# Reading a Helical Minibinder Against a DUF3168 Domain

The target is a DUF3168 domain-containing protein from Microbacteriaceae. The binder covers a patch made from one helix, the strand that follows it and two loops. The helix offers both charged and small nonpolar side chains, and the loops are rich in proline. The binder is an 84-residue minibinder built from helices.

Target sequence: MRQHTAWLVATIQEIPALATKTFVTVAKYPAPSADVKVLPPYVVIHPTAGADKSDRLDGPAVTQSPRFVVHAVGLNADQAAWAAEAIKDQLLINGRGVIPEIPGERPGQVWYTSPLPIQLDTDVSPALCYHVAECGFSSDPA

Starting binder sequence: PSSEERARRRILEAEIQMDLREVIANSKSEKERDENIKAAIKELAREYSKDEIKRASKELYRRYAAKNVNEEMIKAIKRFIEKL

The predicted pose of the binder on its target:
């Protein structure tokens, strides 16, 4: 799971504007700059539990199915949409999911879905726009 | 370098970044920060050589230094390199 999350982070960070603004769980600078806002565009990745088969002790390998919720945040809907499209372009080539490269594993193609329209986060001031995507892949041990 | 080797390097850079953000967020003193950095290096060394870790951390430093916007990360990466 950690290498899977790291692969997704590395992949999104190939987008220059997001290279230091791709976060896991929380978009926050470390102290003492914790009160400095992260300026959009930025990305927050929420790893979730996937379906696993835990039948391996010293025997058969366990297939993993990491799943992520990805928030692309913008100052407005256009910026959020830009960030979301840039991320999508890293994950899908001609509508087909890329195959992650994870050492010691044989991943399948990334699946990607964007189930919601651009959202408005009014719990912050000024309000921000964000796009919600879900993505994931299966990975067999090598 | 092969495509697989390049992916391995990029993944390691991201792992170091994730570890250092966690270290900064969870450490209450400079002493605790240094101890947590050493622990992160030990865990990474189970999967990566010292040379691999050093290369990835220097590349991560270069990326953050070029942006010049996240001083705590820059300091943490530098401290991480010093402890290799």
């Amino acid at each position: 799971m950690r290498q899977h999350t790291a692969w997704l982070v590395a992949t999104i960070q190939e987008i220059p504007a997001l290279a230091t603004k791709t976060f896991v769980t929380v978009a926050k600078y470390p102290a003492p700059s914790a009160d400095v806002k992260v300026l959009p565009p930025y990305v927050v990745i929420h790893p979730t539990a996937g379906a696993d088969k835990s039948d391996r002790l010293d025997g058969p390998a366990v297939t993993q199915s990491p799943r992520f919720v990805v928030h692309a945040v913008g100052l407005n809907a256009d910026q959020a949409a830009w960030a979301a499209e840039a991320i999508k372009d890293q994950l899908l080539i001609n509508g087909r999911g890329v195959i992650p490269e994870i050492p010691g594993e044989r991943p399948g193609q990334v699946w990607y879905t964007s189930p919601l329209p651009i959202q408005l986060d009014t719990d912050v001031s000024p309000a921000l726009c964000y796009h919600v995507a879900e993505c994931g892949f299966s990975s067999d041990p090598a | 370098p092969s495509s697989e080797e390049r992916a391995r390097r990029r993944i390691l850079e991201a792992e170091i970044q994730m570890d250092l953000r966690e270290v900064i967020a969870n450490s209450k003193s400079e002493k605790e920060r240094d101890e947590n950095i050493k622990a992160a290096i030990k865990e990474l060394a189970r999967e990566y050589s010292k040379d691999e870790i050093k290369r990835a951390s220097k590349e991560l430093y270069r990326r953050y230094a070029a942006k010049n916007v996240n001083e705590e990360m820059i300091k943490a990466i530098k401290r991480f390199i010093e402890k290799l």

On the target, the helix contributed residues from Arg2 to Glu14, including Ala6, Ala10 and Gln13. The strand added Thr22, Phe23 and Val24, while the loops supplied Ala19, Thr20, the stretch from Lys28 to Ser33, and Glu101 to Pro103. The binder's helix 1 lay along much of this patch, with helices 3 and 4 and nearby loops reaching the rest.

Every structure and every verdict below came from computation; nobody measured binding. Each mutant was compared with the template, meaning the best design up to that point.

## 1. R21N, A25L, D51E and L60F

The first mutant combined R21N and A25L in binder helix 1 with D51E and L60F in helix 3. It was predicted to bind much more tightly than the starting design, and became the template. Binder Arg21 had hydrogen-bonded to the backbone of target Thr20 and Thr22 and packed on Phe23; Asn21 kept only the packing. The other three positions had no steady target contact before or after. Binder Glu4 gained packing on target Pro103, but Ser3 lost its hydrogen bond to Glu101 and Arg63 its packing on Ala19 and Thr20. These contacts did not explain the large gain, and no single edit could be credited.

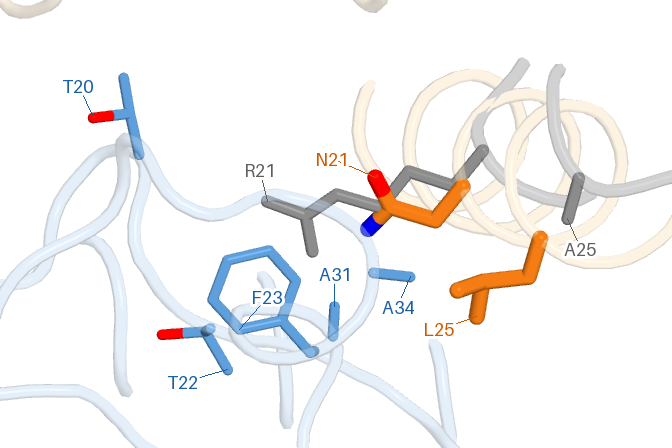
Close-up of R21N and A25L, with the old side chains gray, the new ones orange and target residues, including Thr20, Thr22 and Phe23, blue. The close-ups each come from a single predicted structure, whose polar contacts are dashed; only those that persist from model to model count as bonds in the text.

## 2. E43D, L44E, R46Y and Y64H

This mutant carried E43D, L44E and R46Y in helix 2 and Y64H in helix 3. The modelled interaction got much weaker, so the template stayed. In the template, binder Tyr64 packed on target Thr20 and Leu44 lightly brushed Arg2, while positions 43 and 46 had no steady contact. The mutant's placement was too uncertain for its new contacts to be read. One possible factor was that His offered a smaller, more polar ring than Tyr, but four edits had changed together.

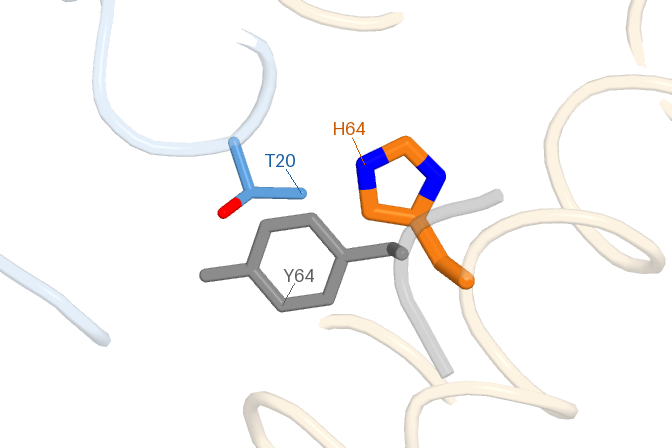
Close-up of Y64H beside target Thr20.

## 3. S3R and K28R

The edits were S3R, near the start of helix 1, and K28R, in the loop after it. Together they were predicted to boost binding plainly, and both were carried into the new template. Binder Ser3 had only grazed target Glu101; Arg3 packed on it and formed a salt bridge. Position 28 touched nothing steadily in either version, and Glu4 lost its packing on target Pro103. Opposite charges meeting at Glu101 probably helped, although K28R was never tested apart.

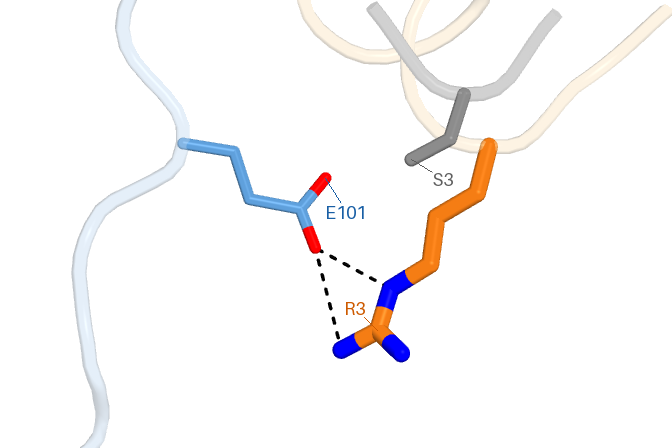
Close-up of S3R facing target Glu101.

## 4. E30K and V69D

Here E30K, in helix 2, was paired with V69D, in the loop before helix 4. The mutant was predicted to bind more weakly, and the template was kept. Binder Glu30 had no steady target contact, nor did Lys30. Val69 had lightly touched target Pro30 and Ala31, and Asp69 lost even that. Elsewhere, binder Glu22 gained a salt bridge with target Arg2 and Arg63 a hydrogen bond to Gln13, while Glu15 no longer packed on Arg2. A charged Asp may have suited the nonpolar Pro30 and Ala31 less well than Val, but the contacts left the result only partly explained.

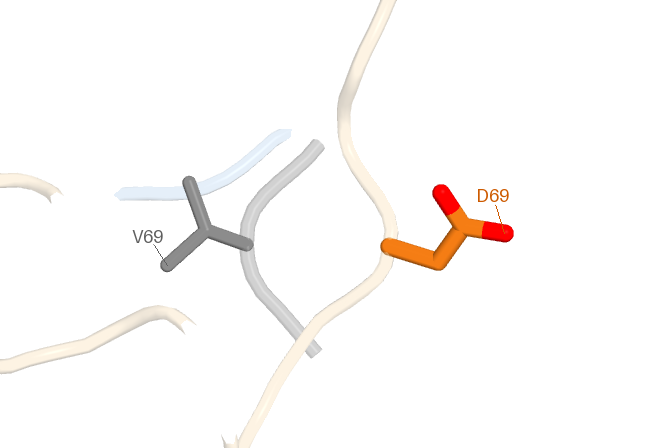
Close-up of V69D, with the old binder laid onto the new pose; no target residue is near enough to be drawn.

## 5. F60S, Y64Q, K67M and V69L

Two helix 3 edits, F60S and Y64Q, came with two loop edits, K67M and V69L. The modelled interaction became much weaker, leaving the template unchanged. Binder Phe60 and Tyr64 had both packed on target Pro30, with Tyr64 also covering Thr20; Ser60 and Gln64 held no steady contact. Lys67 had packed on target Tyr29, whereas Met67 packed on Ala19. Leu69 gained packing on Thr20, and binder Asn70 on Pro30. Losing two aromatic side chains beside Pro30 likely cost more than these gains returned.

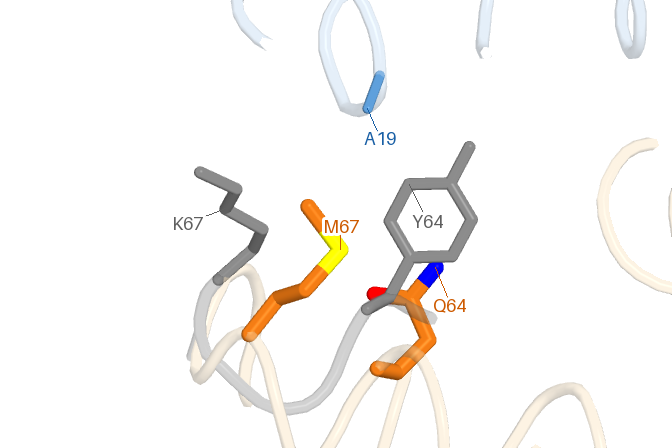
Close-up of K67M and Y64Q near target Ala19, with the old binder laid onto the new pose.

## 6. R3K, R10K, D19S and F60M

Three edits in helix 1, R3K, R10K and D19S, joined F60M in helix 3. Predicted binding was essentially unchanged, so the template was retained. Lys3 kept both the packing and the salt bridge with target Glu101. Lys10 kept the salt bridge with Glu14 but lost packing on Ala10. At position 19, a salt bridge with target Arg2 became a hydrogen bond, and Met60 lost Phe60's packing on Pro30. Binder Glu22 gained a salt bridge with Arg2. Lys carries the same positive charge as Arg, which may be why positions 3 and 10 tolerated the exchange.

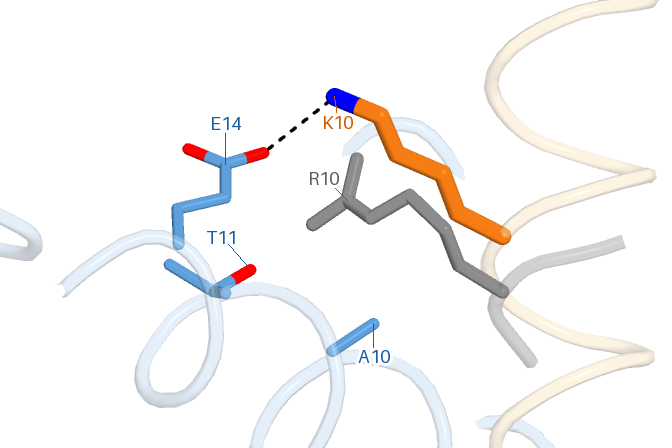
Close-up of R10K near target Ala10, Thr11 and Glu14.

## 7. Q17A, L20I, L44K and F60W

This mutant brought together Q17A and L20I in helix 1, L44K in helix 2 and F60W in helix 3. It was predicted to bind far more weakly, and the template stood. Binder Gln17 had hydrogen-bonded to target Gln13 and to the backbone of Thr22; Ala17 made no steady contact. Ile20 grazed Pro30 much as Leu20 had, Lys44 placed a like charge near Arg2, and Trp60 only skimmed Pro30. Binder Glu15 also lost its salt bridge with Arg2. The Ala side chain cannot hydrogen-bond, a plausible part of the loss, though not a separable one.

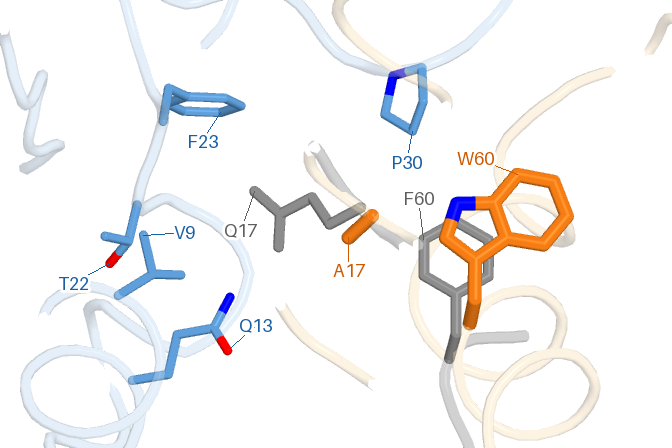
Close-up of Q17A and F60W near target Gln13, Thr22 and Pro30.

## 8. S27A and E30K

The pair was S27A, in the loop after helix 1, and E30K, at the start of helix 2. Together they were predicted to diminish binding greatly, and neither was carried forward. Neither binder residue had a steady target contact before or after the change, and no other contact was seen to shift. The interface therefore offered no explanation for the size of the drop.

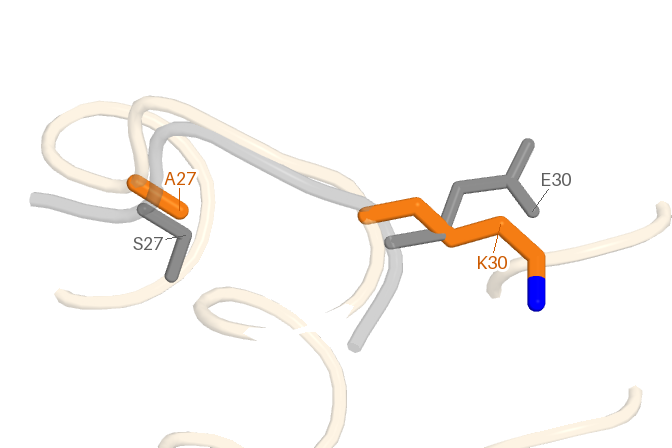
Close-up of S27A and E30K, with no target residue near enough to be drawn.

## 9. M18A and D19E

Both edits, M18A and D19E, fell at neighboring positions in helix 1. The modelled interaction weakened sharply, so the template remained. Binder Met18 had packed on target Thr5 and Ala6, and Asp19 had formed a salt bridge with Arg2. No trustworthy placement emerged for the mutant, so the fate of these contacts was unknown. Ala has much less nonpolar surface than Met, which may have hurt; Glu at least preserved the negative charge.

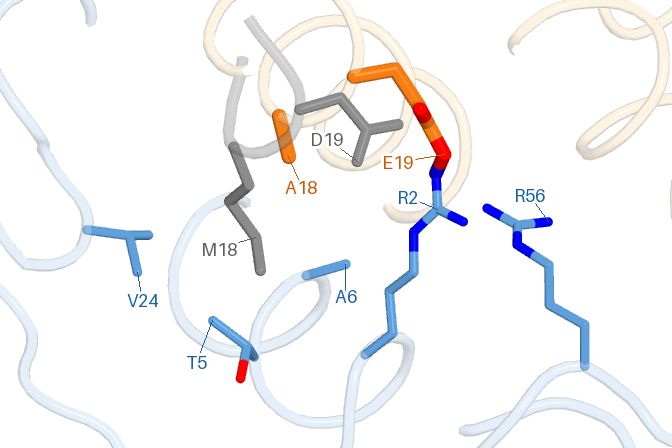
Close-up of M18A and D19E near target Arg2, Thr5 and Ala6.

## 10. Q17N and K67A

Here Q17N in helix 1 accompanied K67A in the loop after helix 3. The mutant was expected to bind more weakly, and the template was not replaced. Asn17 merely grazed target Gln13, where Gln17 had made hydrogen bonds to Gln13 and the backbone of Thr22. Ala67 lost Lys67's packing on Tyr29 and only brushed Thr20. Binder Glu4 gained packing on Pro103, and Met18 on Val9. Asn has the same amide group as Gln on a shorter side chain, so reach may have mattered.

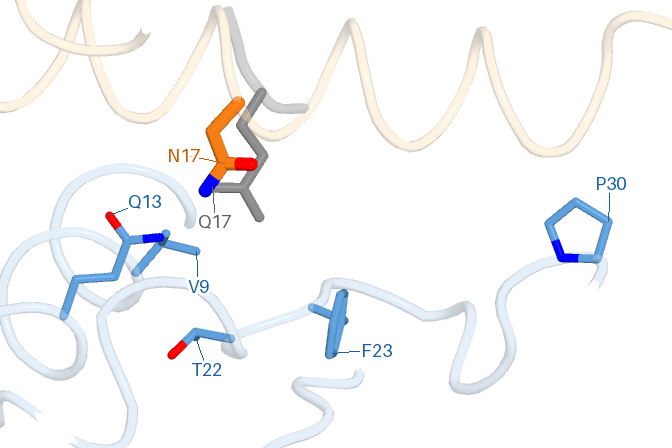
Close-up of Q17N near target Gln13 and Thr22.

## 11. E15S and Y48T

The edits were E15S in helix 1 and Y48T in a loop. This pair was predicted to weaken binding strongly, and the template was left as it was. Binder Glu15 had packed on target Arg2 and formed a salt bridge with it, while its backbone hydrogen-bonded to the same residue; Ser15 only grazed Arg2 and Ala6. Tyr48's hydrogen bond to Gln3 disappeared with Thr48. New packing by binder Ala14 on Ala10 and Met73 on Pro30 did not compensate. Ser has no charge to pair with Arg2, a likely contributor.

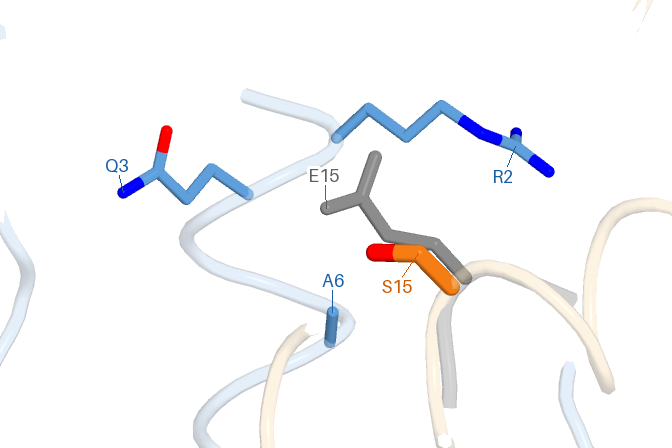
Close-up of E15S near target Arg2, Gln3 and Ala6.

## 12. E15D and Y64T

This mutant joined E15D in helix 1 to Y64T in helix 3. Predicted binding fell by a large margin, and the template held. Asp15 still packed on target Arg2 and formed salt bridges with Arg2 and Arg56, but the backbone hydrogen bond to Arg2 was gone. Thr64 barely met Thr20 and lost Tyr64's packing on Pro30. Binder Tyr48 also lost its hydrogen bond to Gln3. With the charge at position 15 intact, the much smaller side chain at 64 may have been costly, but the pair left this unsettled.

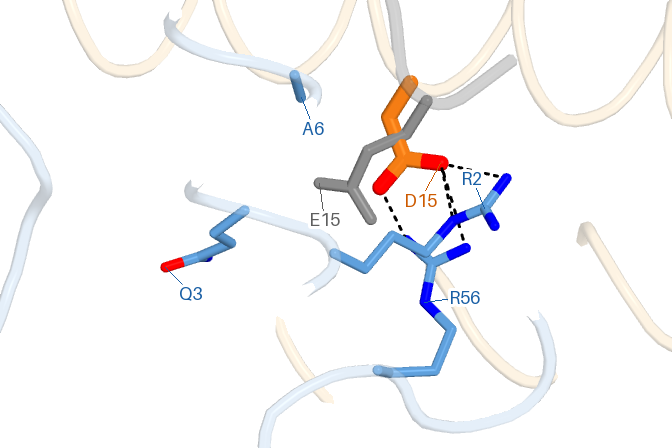
Close-up of E15D near target Arg2 and Arg56.

## 13. A7I and M18Q

Two helix 1 positions changed, through A7I and M18Q. The mutant was predicted to bind much more weakly, so neither edit was kept. Binder Ala7 had only lightly touched target Glu101, while Met18 had packed on Thr5 and Ala6. The new pose was too unsure to show what replaced those contacts. Gln is polar where Met was nonpolar, which may have fitted poorly against Ala6.

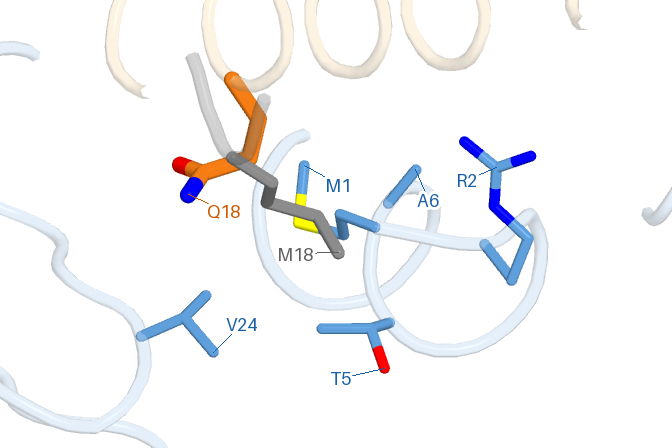
Close-up of M18Q near target Arg2, Thr5 and Ala6.

## 14. Q17V and R63L

Q17V in helix 1 was combined with R63L in helix 3. The modelled interaction grew much weaker, and the template carried on. Val17 made no steady contact in place of Gln17's hydrogen bonds to target Gln13 and the Thr22 backbone. Leu63 still packed on Thr20 but lost Arg63's hydrogen bond to the backbone of Ala19. Binder Glu15 lost its salt bridge with Arg2, although Glu22 gained one. Neither Val nor Leu has a side chain that can hydrogen-bond, which probably contributed.

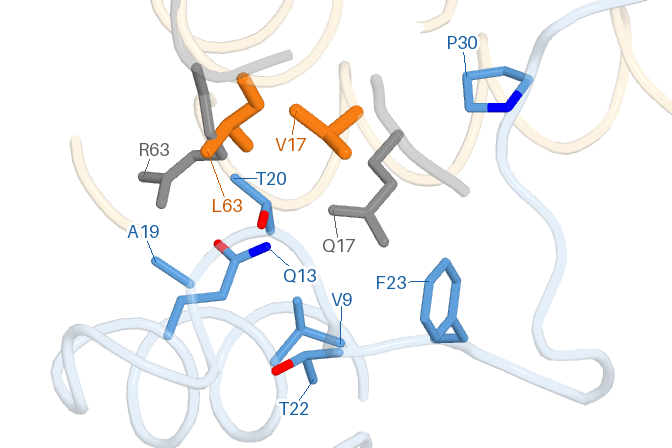
Close-up of R63L and Q17V near target Gln13, Ala19 and Thr22.

## 15. E4D, R6Q, R10A and D19H

All four edits, E4D, R6Q, R10A and D19H, sat in helix 1. They were predicted to diminish binding severely, and the template was unchanged. Binder Arg10 had packed on target Ala10 and formed a salt bridge with Glu14; Asp19 had paired with Arg2. Glu4 only grazed Glu101, and Arg6 had no steady contact. The mutant's pose was not dependable enough to read. Ala10 in the binder could not supply the positive charge that had faced Glu14, one likely cost among four changes.

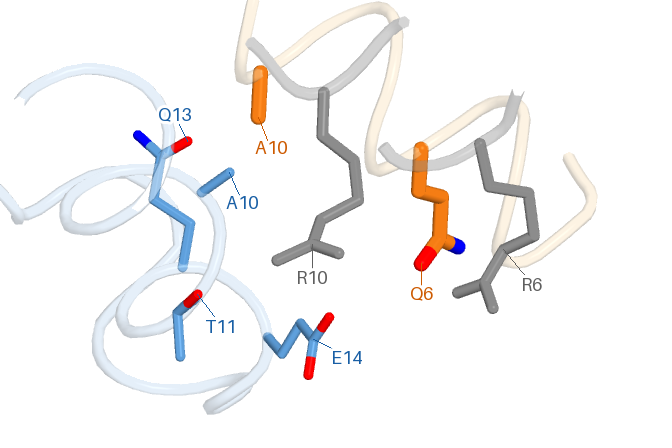
Close-up of R10A and R6Q near target Ala10, Gln13 and Glu14.

## 16. Y48F and K67D

The edits Y48F and K67D lay in two separate binder loops. The mutant was predicted to bind far more weakly, and the template again stayed. Phe48 lost Tyr48's hydrogen bond to target Gln3, although binder Glu47 gained one there. Asp67 exchanged packing on Tyr29 for packing and a hydrogen bond on Thr20. Phe lacks Tyr's hydroxyl group, which could explain the contact lost at 48, but not how much each edit contributed.

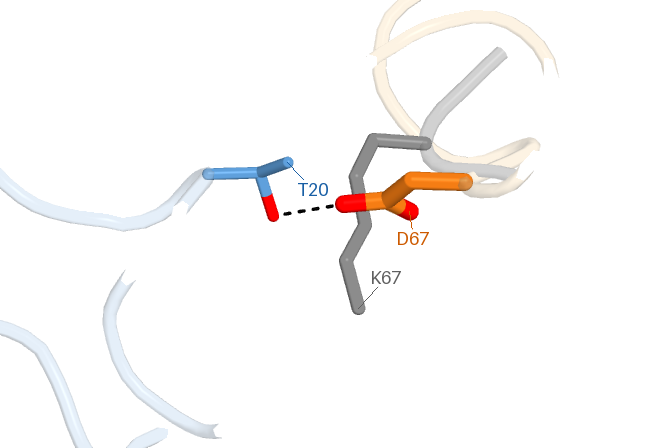
Close-up of K67D near target Thr20, with the old binder laid onto the new pose.

## The best design and what the target wants

The best design was the mutant from section 3, carrying R21N, A25L, D51E, L60F, S3R and K28R. It was predicted to bind far more tightly than the starting design.

Final binder sequence: PSREERARRRILEAEIQMDLNEVILNSRSEKERDENIKAAIKELAREYSKEEIKRASKEFYRRYAAKNVNEEMIKAIKRFIEKL

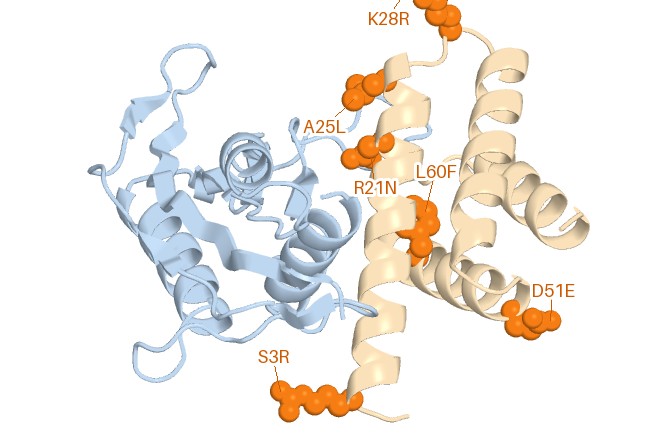
The whole final complex, with the target pale blue, the binder pale orange and the side chains that differ from the start as orange spheres.

The predictions favored charge matching along binder helix 1. Positions 3 and 10 suited a positive side chain facing target Glu101 and Glu14, and Lys could stand in for Arg. Position 15 favored Glu against Arg2; Asp kept the charge, yet its mutant did poorly alongside Y64T. Position 19 held Asp in the best design, and Ser was tolerated in a mutant that broke even.

Polar reach mattered too. Gln17 looked valuable, since Ala, Asn and Val all appeared in weaker mutants. Tyr48 and Arg63 were also best left able to hydrogen-bond to Gln3 and the Ala19 backbone.

Nonpolar surface was favored at Met18, against Thr5 and Ala6, and at Tyr64, against Thr20 and Pro30. Phe60 also packed on Pro30, though Met was tolerated there. Lys67 was best kept against Tyr29.

The predictions advised against shrinking these side chains, removing helix 1's paired charges, or placing Lys at position 44 near Arg2. E30K was also a poor prospect, having appeared in two weaker mutants without touching the target. Because every mutant combined edits, these position-by-position lessons remain tentative.